Changing an antibody Fv against a clostridial DUF2442 protein

The starting design was a 224-residue antibody Fv set against a DUF2442 domain-containing protein from Clostridia, possibly one domain of a longer chain. All structures and binding changes here came from computation, and none was observed experimentally.

Target: MIHMVPRPKEVKALEDYCLQVFFENGETKIYDMSALLEMPFYSKLKNKSLFNTVKVKDITLEWATGQDICPDELYNNSRSF

Starting design: VH: EVQLVESGGGLVQPGGSLRLSCAASGFTSDFSVTHWVRQAPGKGLEWVASILTDVGIISYADSVKGRFTISADTSKNTAYLQMNSLRAEDTAVYYCAREYTVTMAYWGQGTLVTVSS VL: DIQMTQSPSSLSASVGDRVTITCRASQSINNFLAWYQQKPGKAPKLLIYSASRLQSGVPSRFSGSRSGTDFTLTISSLQPEDFATYYCQQSTEVPETFGQGTKVEIK

The two are predicted to dock like this:
Amino acid sequence: MIHMVPRPKEVKALEDYCLQVFFENGETKIYDMSALLEMPFYSKLKNKSLFNTVKVKDITLEWATGQDICPDELYNNSRSF
Amino acid sequence: EVQLVESGGGLVQPGGSLRLSCAASGFTSDFSVTHWVRQAPGKGLEWVASILTDVGIISYADSVKGRFTISADTSKNTAYLQMNSLRAEDTAVYYCAREYTVTMAYWGQGTLVTVSS
Amino acid sequence: DIQMTQSPSSLSASVGDRVTITCRASQSINNFLAWYQQKPGKAPKLLIYSASRLQSGVPSRFSGSRSGTDFTLTISSLQPEDFATYYCQQSTEVPETFGQGTKVEIK
């Protein structure tokens, strides 16, 4: 059985490198990018203009510079409300 | 300068009502998560309620559900806690706290609510 | 609900001592753990967020770490102004829960 997490349908970039993510199942969650920004793959997103390019693509999020994020990481490591 | 100021505390009899206010200033973001957190005399911190103002998502502690109502007026940058059917165990200092992204980074100085005969 | 178990409940230490306070979550909370300092009659003050990140304006003698569901606040060299009660708090989900607090007294 394949376990699939809900897909994002909308995202807003917040201050301090956080994302407000709206999921298909109606949940709104907050994801903190701070830990990922310390990795080389994500580090250029510390530039706020680049960080703010985030958009929904298919089952996850993508930035204009080509970075994306694992769907399981996004959903399972976001704060619930 | 960022500030949160609580008001509306006081002495009330059991079964009574009070409305607390949390006026915010110096914030620049449309997005906010505002919490009410209380502390009974000599006790620890207890989360009471939260509101995400941009989407209107509200949550309550089980101990206050059905009695307390959190709300916000974004035009006044103010959050409220309407407390009904107050009990002696609601006696506490009530703090408002506002998240900056993922944590309660900003706190008011608190307002005392005493529920006593 | 997620329970946060803090230890010790109190401790006495001298200026200059290394102080360690621990907090255990009853289930995974990832890195959504904050540490607060509270002095008598004052509101809590944020020290550490996201388990290990130092809040702006907080002295570097404060640090936080995580091992699984166990979290640690360390004061590397206790100062007179560090006499206070310390709380951990999880924010992965509502109800957002606090540890019961650790009172740090100067010996």
């Amino acid at each position: 059985m394949i376990h699939m997490v809900p897909r994002p349908k909308e995202v807003k970039a917040l201050e301090d490198y956080c994302l407000q993510v709206f999921f298909e199942n109606g949940e709104t969650k907050i994801y903190d990018m701070s830990a990922l920004l310390e990795m080389p793959f994500y580090s250029k997103l510390k530039n706020k203009s680049l960080f703010n390019t985030v958009k929904v693509k298919d089952i996850t999020l993508e930035w204009a510079t080509g970075q994306d994020i694992c769907p399981d990481e996004l959903y399972n490591n976001s704060r619930s409300f | 300068e960022v500030q949160l100021v609580e008001s509306g505390g006081g002495l009330v009899q059991p079964g009574g009502s009070l409305r607390l206010s949390c006026a915010a200033s110096g914030f620049t973001s449309d997005f906010s998560v505002t919490h009410w957190v209380r502390q009974a005399p000599g006790k620890g911190l207890e989360w009471v309620a939260s509101i995400l103002t941009d989407v209107g998502i509200i949550s309550y502690a089980d101990s206050v559900k059905g009695r307390f109502t959190i709300s916000a007026d974004t035009s006044k940058n103010t959050a409220y806690l309407q407390m009904n059917s107050l009990r002696a165990e609601d006696t506490a200092v009530y703090y408002c706290a506002r998240e900056y992204t993922v944590t309660m980074a900003y706190w008011g100085q608190g307002t005392l609510v005493t529920v006593s005969s | 609900d997620i329970q946060m178990t803090q230890s010790p409940s109190s401790l006495s230490a001298s200026v200059g001592d290394r102080v360690t306070i621990t907090c255990r979550a009853s289930q995974s909370i990832n890195n959504f753990l904050a540490w607060y300092q509270q002095k008598p009659g004052k509101a809590p003050k944020l020290l550490i967020y996201s388990a290990s990140r130092l809040q702006s304006g907080v002295p570097s003698r404060f640090s936080g770490s995580r091992s699984g569901t166990d979290f640690t606040l360390t004061i590397s060299s206790l100062q007179p102004e560090d006499f206070a009660t310390y709380y951990c708090q999880q924010s992965t989900e509502v109800p957002e829960t606090f540890g019961q607090g650790t009172k740090v007294e100067i010996k």

Numbering runs sequentially along each chain. Binder residues are marked VH or VL, and unmarked residues belong to the target.

VH lay across the target's strands, with VH F31 against L14, Q20 and I30, and VH D54 reaching K12 and Q20. Both chains met the C-terminal loop, where VH E99 and VL E96 formed salt bridges with R79, and VH V33, VH L52 and VL V94 gathered around F81. VL also reached N77 and E38 in the helices. Each step made one change to the template, meaning the best design so far.

Step 1. Once VH T101K was in the sequence, predicted affinity was higher. This CDR-H3 threonine had rested against C18, with a backbone hydrogen bond to R79. The lysine instead lay along D16 and hydrogen-bonded to both D16 and S34, while VH V102 gained contact with I30 and VH V55 lost F22. A long, positive side chain probably suited this polar, acidic patch. The variant became the template.

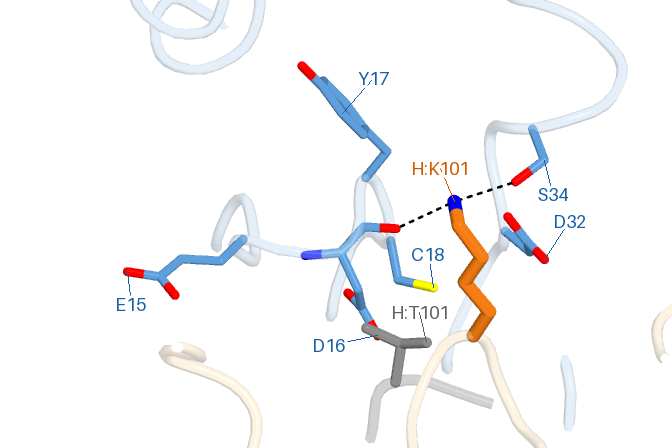
VH T101K with E15, D16, Y17, C18, D32 and S34, showing the old side chain in gray, the new one in orange and target residues in blue. Only one of the repeated predictions is pictured each time, with dashes for its possible hydrogen bonds; a bond that most other predictions lack is treated as absent in the text.

Step 2. Under VH L52P, predicted binding was far worse. The leucine in CDR-H2 had touched Q20 and F81. The proline variant could not be placed on the target with confidence, so its contacts are uncertain. Proline restricts the backbone and lacks an amide hydrogen, and it may have distorted the loop.

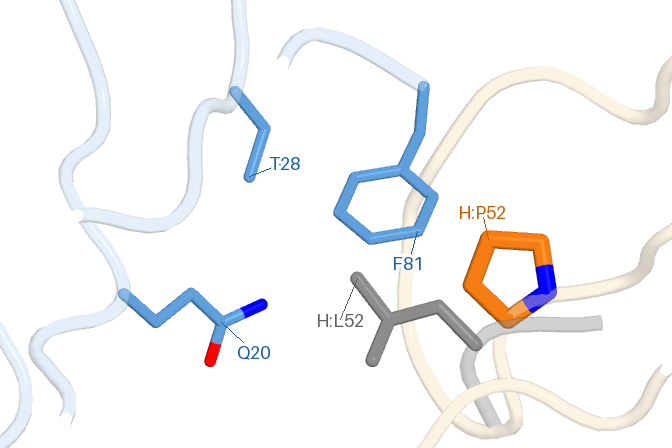
VH L52P with Q20, T28 and F81.

Step 3. The modelled complex with the VL E93L variant was much less tight than the template's. The CDR-L3 glutamate had only grazed R79 and S80, and the leucine grazed S80 alone. Elsewhere, VL V94 lost contact with F81, VH V102 with I30, and VH K101 no longer lay along D16. Removing negative charge near R79 may have unsettled the fit, although such faint direct contacts hardly explain so large a drop.

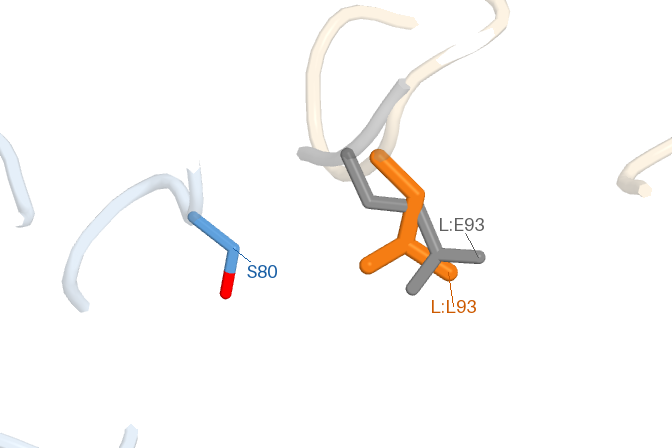
VL E93L with S80.

Step 4. According to the prediction, the VL E96D variant bound far better than the template. Both acids formed a salt bridge with R79 from CDR-L3, and the only other difference was that VH I57 lost a contact with F81. The contacts therefore did not explain the gain. Aspartate is one methylene shorter and may have held the charge at a better distance, with less flexibility to give up. The change joined VH T101K in the template.

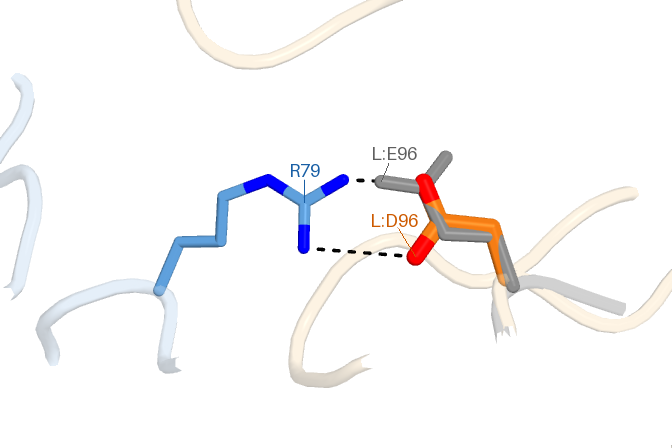
VL E96D with R79.

Step 5. Judged against the template, the VH L52G variant's predicted hold was looser. The leucine had rested on F81, whereas glycine made no lasting contact. VH I57 moved into contact with F81, and VH D54 lost its hydrogen bond to Q20. Removing the side chain probably left a gap beside the aromatic ring that its neighbour could not fully cover.

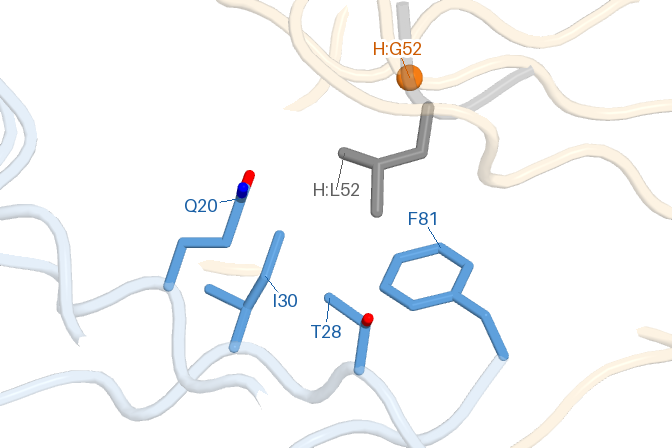
VH L52G with Q20, T28, I30 and F81.

Step 6. As a result of VH L52N, computed affinity decreased sharply. Asparagine kept the leucine's contact with F81 and added a hydrogen bond to Q20, while VH D54 drew against K12. More contacts thus came with a poorer outcome. Burying a polar amide beside F81 may have cost more than even glycine's empty space, and all the substitutions so far suggested that this site preferred leucine's nonpolar bulk.

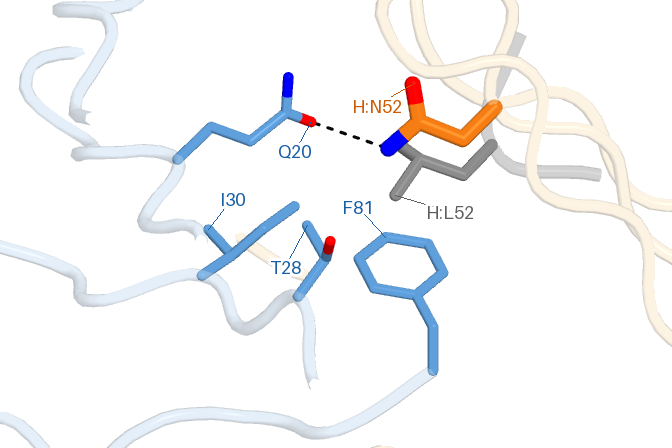
VH L52N with Q20, T28, I30 and F81.

Step 7. With VL F32W in place, predicted affinity was lower. The CDR-L1 phenylalanine had lain against N77 and S78. Tryptophan instead touched the target's D32 and hydrogen-bonded to the N77 backbone. The larger ring seems to have traded a close fit along the loop for less useful interactions.

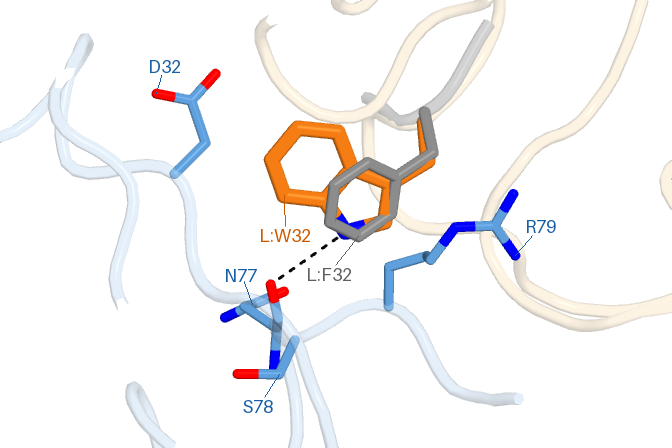
VL F32W with the target's D32, N77, S78 and R79.

Step 8. Under VL V94L, modelled binding was essentially unaffected. Valine and leucine both met F81 from CDR-L3, so this side of the ring apparently had room for an extra carbon without rewarding it. The template kept valine.

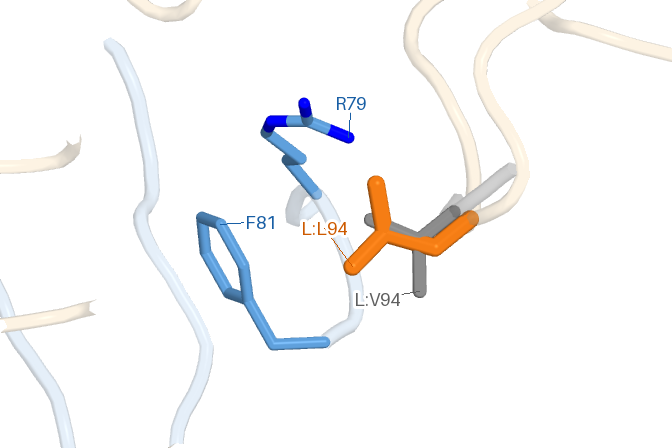
VL V94L with R79 and F81.

Step 9. The complex with the VH E99L variant was predicted to be far weaker than the template's. The CDR-H3 glutamate had lain against R79 and formed a salt bridge with it, while leucine merely brushed I30 and F81. VH F31 gained contact with I30, but VL V94 lost F81. An arginine enclosed by the binder probably needed this countercharge, even with VL D96 still present.

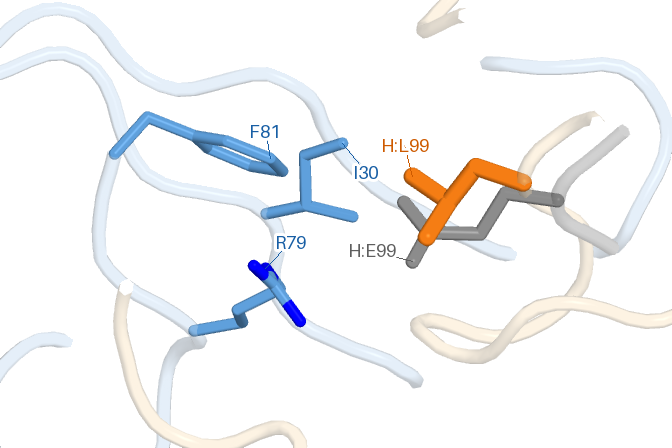
VH E99L with I30, R79 and F81.

Step 10. The prediction had the VL T92K variant binding better than the template. Lysine kept the threonine's backbone-to-backbone hydrogen bond between CDR-L3 and S80, and added a hydrogen bond to the S78 backbone. VH F31 also gained contact with I30, and VL N30 with N77. The longer reach apparently outweighed any repulsion from the nearby positive charge of K29. This change was carried forward in the template.

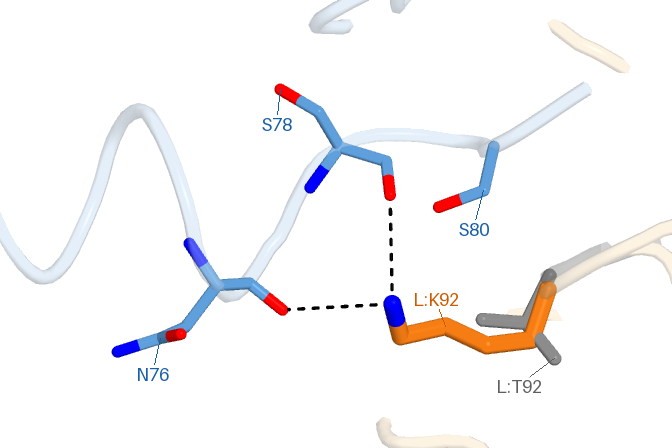
VL T92K with N76, S78 and S80.

Step 11. Compared with the template, the VH I57V variant's modelled hold was neither firmer nor looser. The CDR-H2 isoleucine had rested on T28, whereas the shorter valine only skimmed T28 and F81. VL N30 also eased away from N77. These contacts seemed to contribute little, and isoleucine stayed.

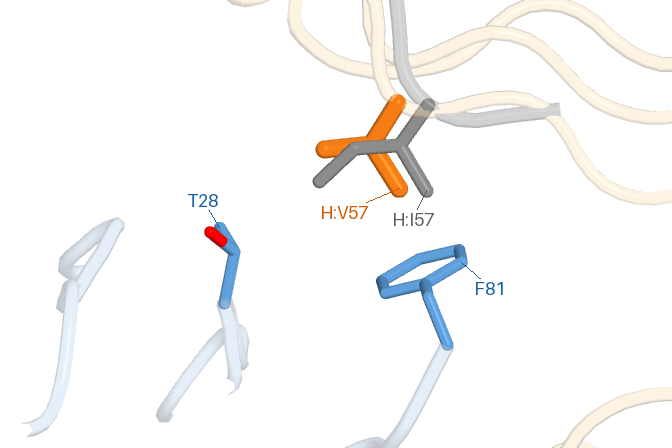
VH I57V with T28 and F81.

Step 12. After VH V55R, predicted affinity held about steady. The CDR-H2 valine had scarcely reached Q20. Arginine formed a salt bridge with E10 and stretched across Q20, F22 and T28, while VH D54 moved closer to Q20 and VL N30 eased away from N77. The cost of ordering and desolvating a long, charged side chain may have cancelled its new interactions. The change was not kept.

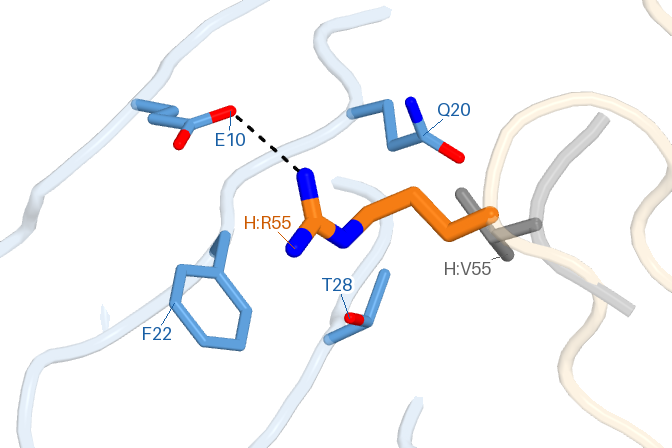
VH V55R with E10, Q20, F22 and T28.

Step 13. Once VL D96H was introduced, computed affinity was much lower. Histidine still touched R79, but the aspartate's salt bridge was gone. VH E99 fitted less closely against R79, VL S91 lost its backbone hydrogen bond to it, and VL N30 eased away from N77. A new salt bridge between VH D30 and K12 did not make up the loss. Together with step 4, this suggested that the position needed a negative charge, preferably on a short side chain.

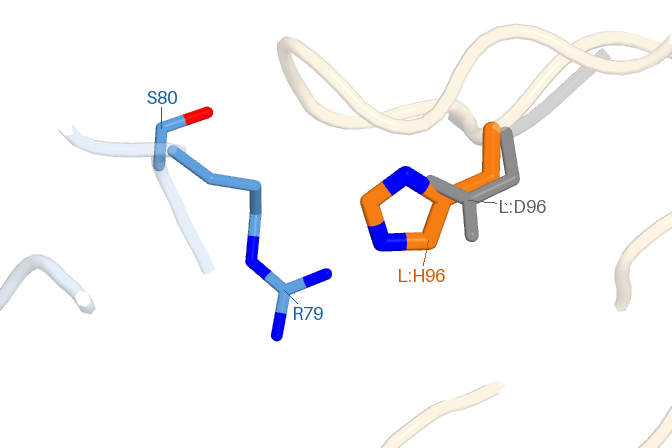
VL D96H with R79 and S80.

Step 14. Under VH V33M, predicted binding was worse. Both side chains reached F81 from CDR-H1, but with methionine present VH F31 lost contact with I30. The longer side chain may have crowded a space that compact valine already filled, so valine stayed.

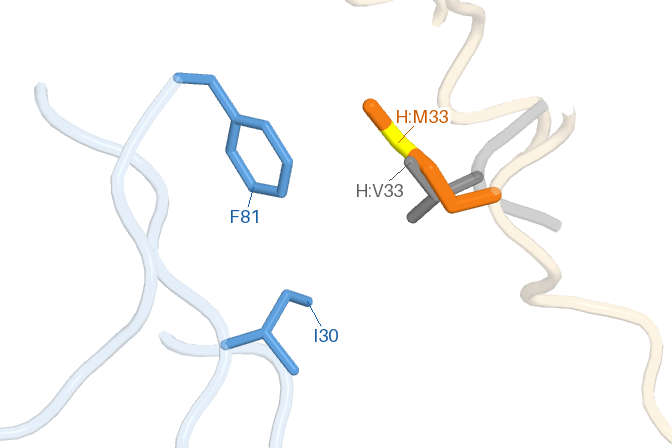
VH V33M with I30 and F81.

Step 15. The modelled complex with the VH S29Y variant was about as tight as the template's. The CDR-H1 serine had touched E15, whereas tyrosine found no stable partner. VH T28 lost its hydrogen bond to E15, and VH F31 its contact with I30. This edge of the interface appeared forgiving, and the template was unchanged.

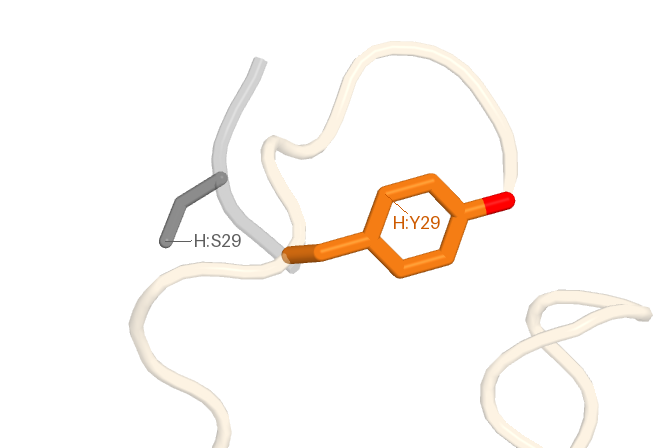
VH S29Y with the old binder overlaid on the new pose and no target residue near enough to draw.

The best design overall was VH T101K + VL T92K + VL E96D. It was predicted to bind far better than the start, with a confidently modelled interface.

Final design: VH: EVQLVESGGGLVQPGGSLRLSCAASGFTSDFSVTHWVRQAPGKGLEWVASILTDVGIISYADSVKGRFTISADTSKNTAYLQMNSLRAEDTAVYYCAREYKVTMAYWGQGTLVTVSS VL: DIQMTQSPSSLSASVGDRVTITCRASQSINNFLAWYQQKPGKAPKLLIYSASRLQSGVPSRFSGSRSGTDFTLTISSLQPEDFATYYCQQSKEVPDTFGQGTKVEIK

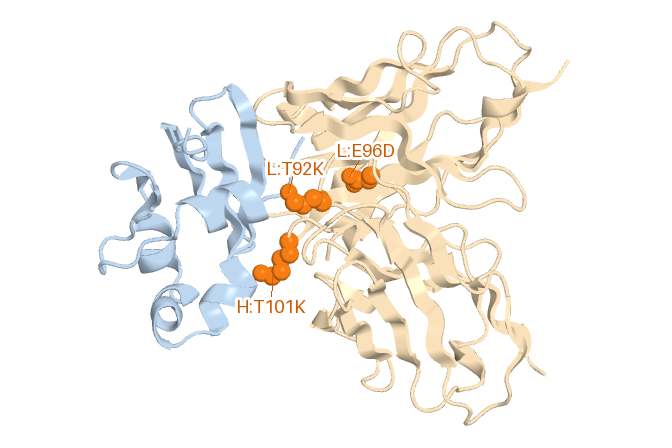
The whole final complex, with the target in pale blue, the binder in pale orange and the side chains changed from the start as orange spheres.

The predictions favored a binder built around the target's C-terminal loop. R79 called for acids at VH 99 and VL 96, with aspartate preferred at the latter, and the glutamate at VL 93 was worth keeping despite its faint contacts. F81 favored fitted nonpolar neighbours: leucine at VH 52, valine at VH 33, and valine or leucine at VL 94. Phenylalanine at VL 32 suited N77 and S78, while lysines at VH 101 and VL 92 usefully reached D16, S34 and the S78 backbone. The changes tried at VH 29, 55 and 57 made little difference. The predictions argued against removing negative charge near R79, putting proline, glycine or asparagine at VH 52, or enlarging VH 33 or VL 32, even when the replacement offered a new hydrogen bond.